Engineer: The target is a SnoaL-like domain-containing protein from leotiomyceta.

Target sequence: MVYNITEKETQPTIYSHINGSPSEINDRYCVSELCKGWPVYRDASEWNHYRHLFAKEGAFVFTTWSGGLPIDDFIKTSIKGRANGDFIMHRENGTLVDLNPSTQRAVGKMKATITQRFSWDGVDFDIECDCRFINFCLKEEGEWKIVYIKLFYEKDRVVPVDGRTVPQFDRTELEKYPPGYQYLAVAQSRLGHPILNDLPTMDNQAFFDLYAAMDAWLQGRPVGDLLEIPKEAVPRY

Starting nanobody, numbered sequentially: QLQLVESGGGLVQAGGSMRLSCAASRNLGFWEMGWHRQAPGKQRELVAKILVILEDYADSVKGRFTISRDNTKNTVYLQMNSLKVEDTAVYYCAAKRPYSKLFYWGQGTQVTVSS

In silico complex, binder last:
Amino acid sequence: MVYNITEKETQPTIYSHINGSPSEINDRYCVSELCKGWPVYRDASEWNHYRHLFAKEGAFVFTTWSGGLPIDDFIKTSIKGRANGDFIMHRENGTLVDLNPSTQRAVGKMKATITQRFSWDGVDFDIECDCRFINFCLKEEGEWKIVYIKLFYEKDRVVPVDGRTVPQFDRTELEKYPPGYQYLAVAQSRLGHPILNDLPTMDNQAFFDLYAAMDAWLQGRPVGDLLEIPKEAVPRY
Amino acid sequence: QLQLVESGGGLVQAGGSMRLSCAASRNLGFWEMGWHRQAPGKQRELVAKILVILEDYADSVKGRFTISRDNTKNTVYLQMNSLKVEDTAVYYCAAKRPYSKLFYWGQGTQVTVSS
């Protein structure tokens, strides 16, 4: 499937995204470092450094298995998953940042590959899922912090650990999920994780809502409905 | 809109086992789901809850009760083993969003443990 871009991208002419003044470059660099904290700190179980990336209150993370969890619940769940043997890692493949100096809002766009190892009936394999981590950032007490993370999923594949052997996947199970993360979803569900089947993938409504949220965020407008943040959240942007 | 329907209650001898089920009218896989109980003359108390894979239990049931969920059936379960007479209560299914204080409740199901 080749995705069809029929929607407007964010508006590059009003946001700092490449080049710019020294202060714009500095701000974009800080946000880029925040984005890289996920693959660096989370993968190493540096949970204190990982938590420090996020705002003190109101931070939410959306992944295939977490849905919309407050950051502290996501961390607790992640610690439990590692204790149960979950072996999930991430490769950062490049990060760009959009900054609006007028609103002091930024969107970190990190290309990444989720790499998770599984073993089914003695067959070891990895799932590799190309995706983008979209980090919604603001300044809190003079420091850049992440408030929301939602992923956009592009495609995945099954990779043999021994160079040849992979398990058989049931097509009926795969078809329950969008093509962008089908294999990851099926493998994660067998670990007992609830898995969302409506996350952002190419050309679905959630993808366009995520793009709309990036622009709204940068303009200082509310994003809670577009990102499905609980209405009770305080703060709720 | 959201409906929670309990089933599986009834009469059981002490030392026996029973499984409660709670079917949700829609997918609540990322909500906190749980079981509360109310014995005669007592306040409703948390028995067990689950958020994603995080399980939490009241001290009085640890090691005897297990909460689980089946996301394909939108159902949460409470497996009750080594039942005691003091487990006798109406058991209620509960659901809430993780950041919310607003609970949605089922109608309750009676569990009676005879000596």

Analyst: Every structure and effect on binding here is a model's prediction, not a measurement.

Engineer: What does I53V, in the binder's CDR2, do?

Analyst: The mutant is less likely to bind, by the model. Isoleucine rests against target T77, K80 and H193, while the valine mutant cannot be placed reliably. Valine is one carbon smaller and may fail to span those residues.

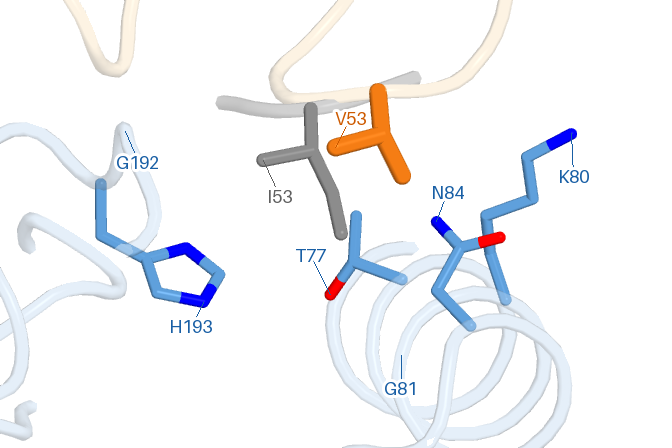
I53V near target T77, K80 and H193, with the old side chain gray, the new one orange and target residues blue. Only one of the repeated predictions is pictured each time, with dashes for its possible hydrogen bonds; a bond that most other predictions lack is treated as absent in the text.

Engineer: And I53R/Y99S, across CDR2 and CDR3?

Analyst: Predicted binding is about as likely as before, so the parent sequence stays. Arginine forms a salt bridge with target D86 and hydrogen bonds to H193 and the L191 backbone. Serine keeps tyrosine's contact with target F60 but loses P70 and E232. The two effects cannot be separated.

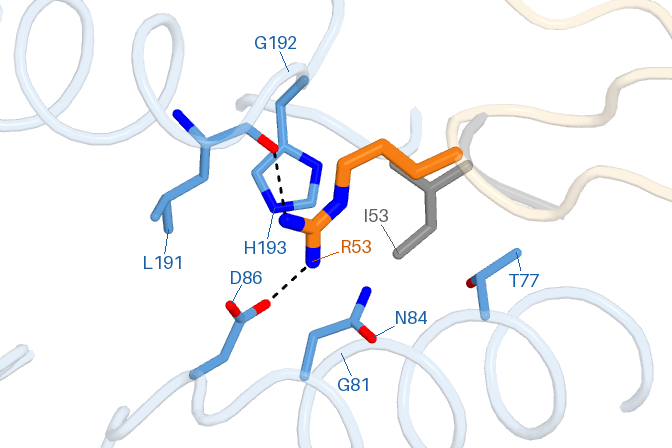
I53R with target D86, L191, G192 and H193.

Engineer: How about F30Y/L51H, in CDR1 and CDR2?

Analyst: The model rates this pair less likely to bind. Binder F30 lies against two target loops, W65 to G67 and P194 to L196, and binder L51 meets target D73. The mutant has no dependable placement. Both mutations add polarity to nonpolar side chains, and either could be responsible.

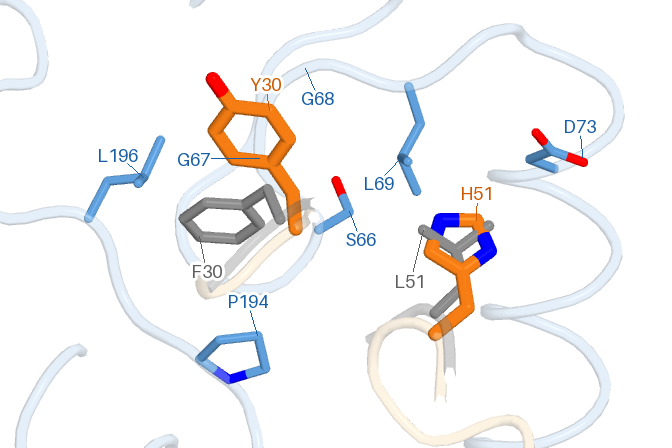
F30Y/L51H with target S66, G67, D73, P194 and L196.

Engineer: What happens with L54W in CDR2?

Analyst: Binding becomes less likely in the prediction. Leucine lies along a target helix at K76, T77 and K80, where the lysines' hydrocarbon stems offer a nonpolar surface. Tryptophan may be too bulky there, though its own position is uncertain.

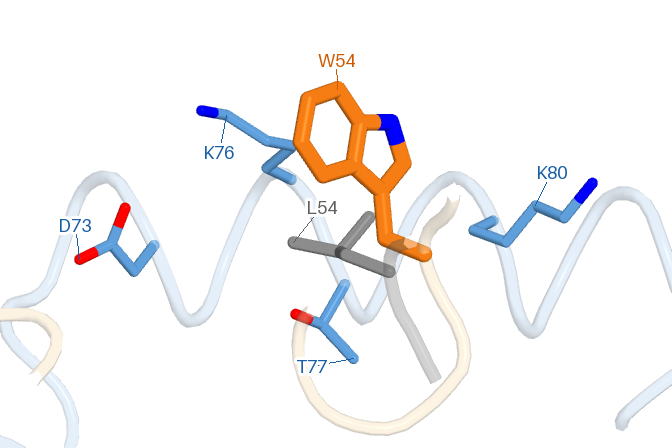
L54W with target D73, K76, T77 and K80.

Engineer: And V52L, in the same loop?

Analyst: This mutant is more likely to bind, by the model, and becomes the parent sequence. Valine touches target W65 and T77, whereas leucine reaches S66, T77 and P194. Its extra length plausibly bridges the helix and both loops. The gain comes despite lost contacts from binder F30 to target W65 and binder N71 to target P194, and a lost hydrogen bond from binder S100 to target E232.

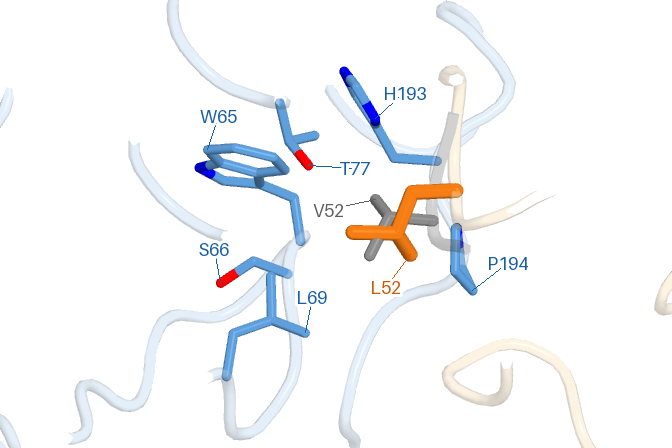
V52L with target W65, S66, T77 and P194.

Engineer: What about F30K in CDR1?

Analyst: The model finds it far less likely to bind. Phenylalanine covers target S66, G67 and P194 to L196, and no trustworthy arrangement emerges with lysine. A flexible, charged chain is probably a poor substitute for a flat ring between these uncharged loop segments.

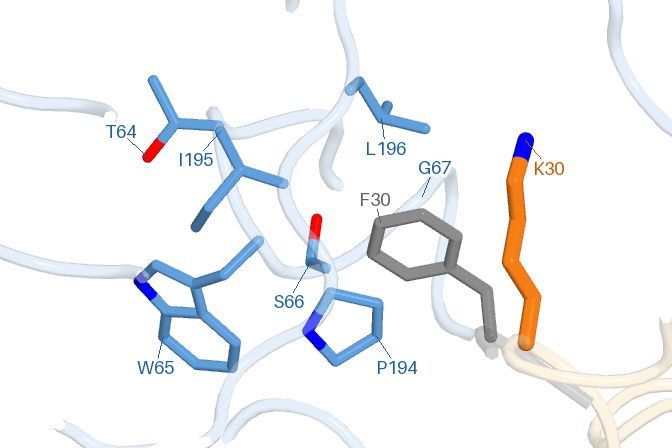
F30K with target T64 to G67 and P194 to L196.

Engineer: How does Y99L in CDR3 fare?

Analyst: It is predicted to be less likely to bind. Tyrosine contacts target F60, P70, P230 and E232. Branched leucine may fit that surface less well than a ring, but the mutant complex is too uncertain to show how.

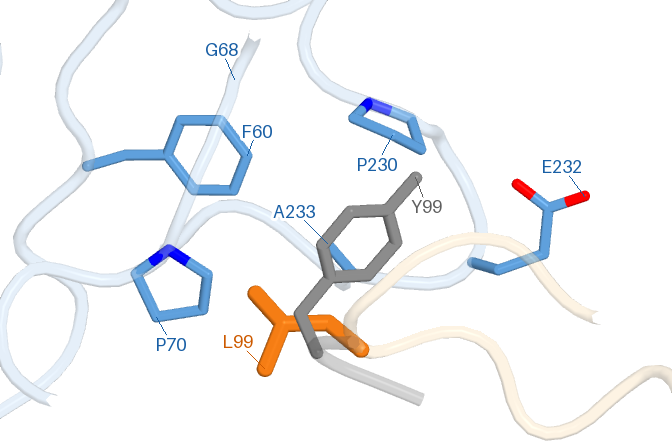
Y99L with target F60, P70, P230 and E232.

Engineer: And L54R in CDR2?

Analyst: Binding is far less likely, according to the model, which cannot settle on a placement. The leucine it replaces sits against target K76, T77 and K80. Arginine would bring positive charge beside those lysines, so repulsion is a reasonable inference.

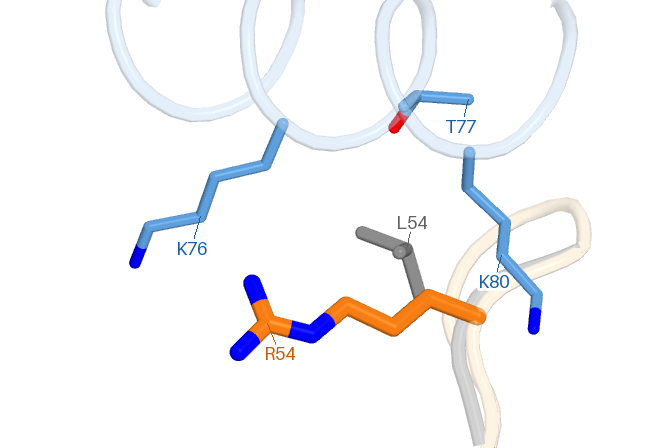
L54R laid onto the parent sequence's pose, with target K76, T77 and K80.

Engineer: What does the combination L52I/L54R do?

Analyst: It too is far less likely to bind, by the model. Binder L52 contacts target S66, T77 and P194, and binder L54 lies on the helix, but neither replacement can be located with confidence. L54R alone gives a large drop, so this says little about isoleucine.

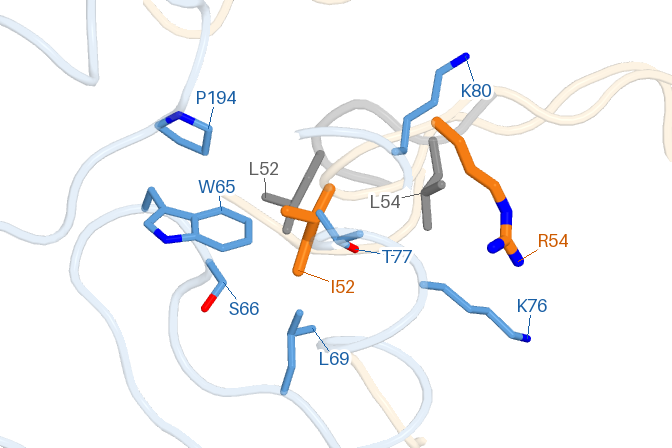
L52I/L54R laid onto the parent sequence's pose, with target S66, K76, T77, K80 and P194.

Engineer: How about S100K in CDR3?

Analyst: The predicted likelihood of binding falls sharply. Serine has no consistent target contact in the parent sequence, and the lysine mutant's placement is unresolved. The contacts do not explain this loss.

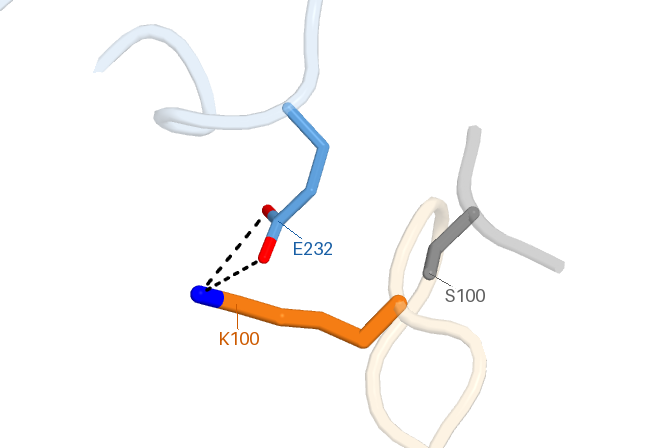
S100K with target E232.

Engineer: And Y99G, next door?

Analyst: By the model, it is more likely to bind, and it becomes the parent sequence. Tyrosine presses against target F60, P70, P230 and E232, while glycine only grazes that area. Elsewhere, binder R97 gains a hydrogen bond to the target E228 backbone, binder S100 regains its bond to target E232, and binder L51 meets target L69. Glycine's small size and flexibility may let CDR3 settle in a way that leucine does not.

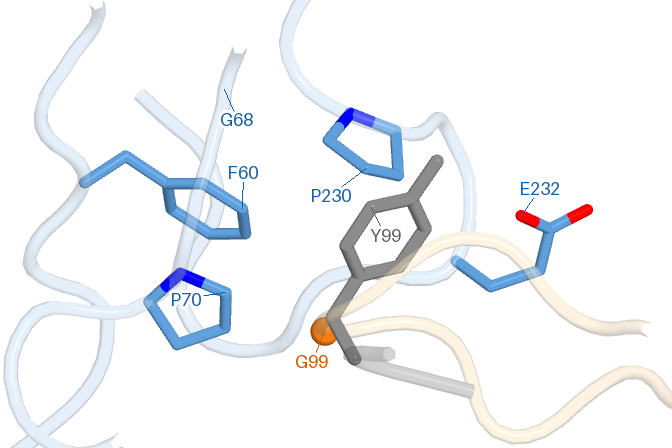
Y99G with target F60, P70, P230 and E232.

Engineer: What comes of G29P/F30H in CDR1?

Analyst: The pair makes binding more likely in the model, and both mutations join the parent sequence. Proline rests on target P194, which glycine only brushes. Histidine keeps phenylalanine's contacts with target S66, G67, P194 and L196, loses I195, and hydrogen bonds to the W65 and P194 backbones. Proline may stiffen the loop while the polar ring satisfies exposed backbone groups, but neither can take sole credit.

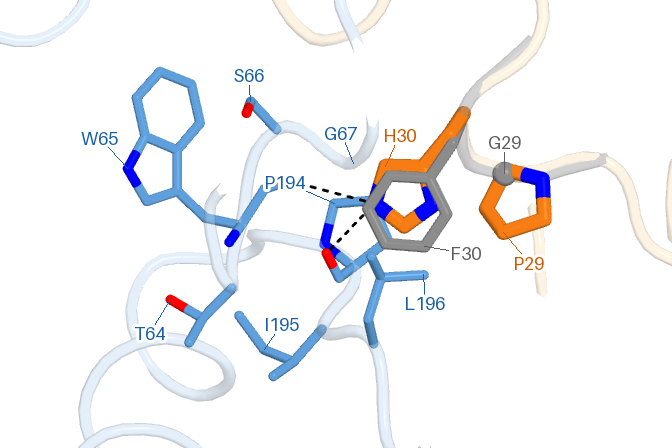
G29P/F30H with target T64 to G67 and P194 to L196.

Engineer: What about R97P in CDR3?

Analyst: That mutant is less likely to bind, the model says. Arginine bonds to the target E228 backbone and lies against P230, whereas proline touches E232. Binder R26 gains a salt bridge to target E232, but binder H30 loses target P194 and binder L52 loses target S66. Removing arginine's hydrogen bond or constraining the loop may shift the wider interface.

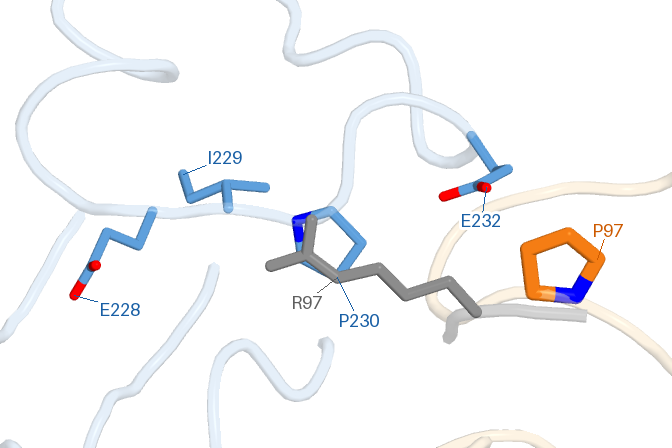
R97P with target E228, I229, P230 and E232.

Engineer: And H30I in CDR1?

Analyst: Modelled binding becomes less likely. Histidine bonds to both target loops, while isoleucine touches only target G67 and has no side-chain group for hydrogen bonding. With binder P29 unchanged, this suggests that histidine's shape or polarity matters in itself.

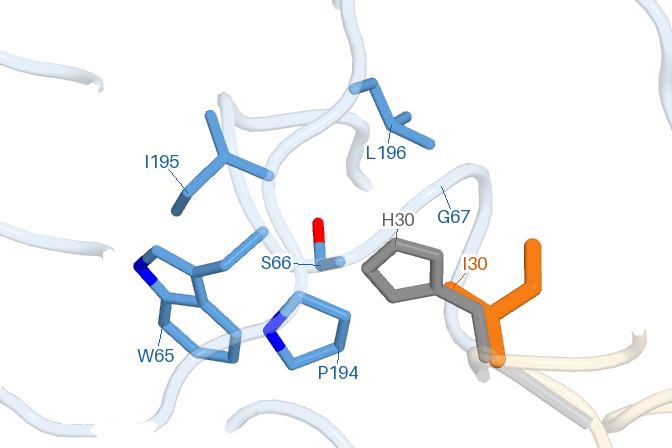
H30I with target W65 to G67 and P194 to L196.

Engineer: How does P98E in CDR3 do?

Analyst: It is far less likely to bind, by the model. Proline nestles against target L69 and P70, and the glutamate mutant has no reliable position. A charge probably suits this nonpolar patch poorly, and the loop may also miss proline's rigidity.

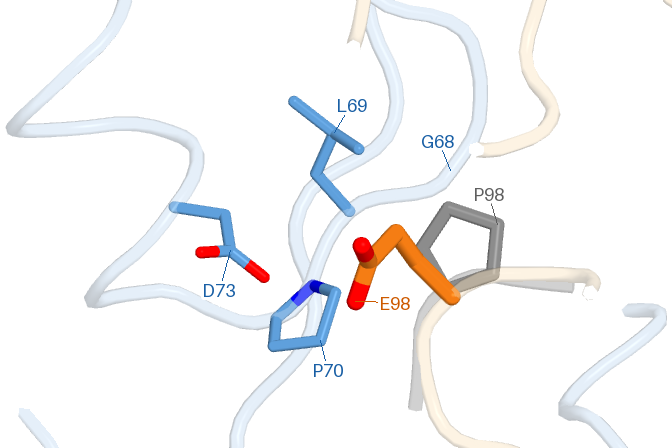
P98E with target G68, L69, P70 and D73.

Engineer: Which sequence comes out best overall?

Analyst: The one carrying G29P/F30H/V52L/Y99G. The model rates it far more likely to bind than the start, with moderate confidence in its interface.

Its sequence is: QLQLVESGGGLVQAGGSMRLSCAASRNLPHWEMGWHRQAPGKQRELVAKILLILEDYADSVKGRFTISRDNTKNTVYLQMNSLKVEDTAVYYCAAKRPGSKLFYWGQGTQVTVSS

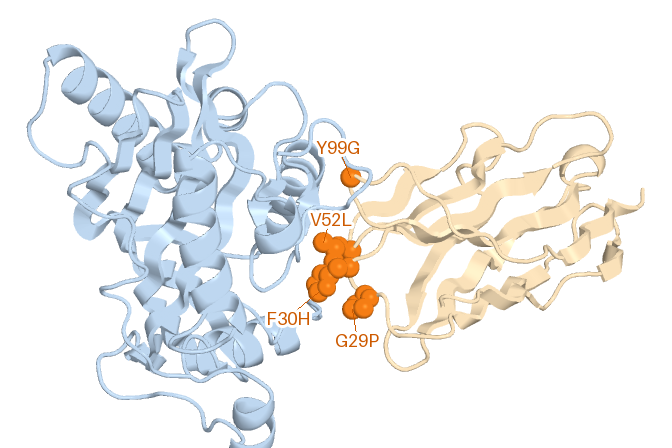
The whole final complex, with the target pale blue, the binder pale orange and side chains that differ from the start as orange spheres.

Engineer: What does this target want from a binder?

Analyst: In CDR1, the predictions favor P29 together with H30, a ring that can hydrogen bond to the target backbone at W65 and P194. In CDR2, they favor aliphatic side chains at 51 to 54 along the target helix from D73 to K80, with leucine at 52 reaching the neighboring loops. In CDR3, they favor R97 against the target E228 backbone, P98 on target L69 and P70, and glycine at 99.

They weigh most heavily against lysine at binder positions 30 or 100, arginine at 54 and glutamate at 98. They also disfavor isoleucine at 30, valine at 53, tryptophan at 54, proline at 97 and leucine at 99.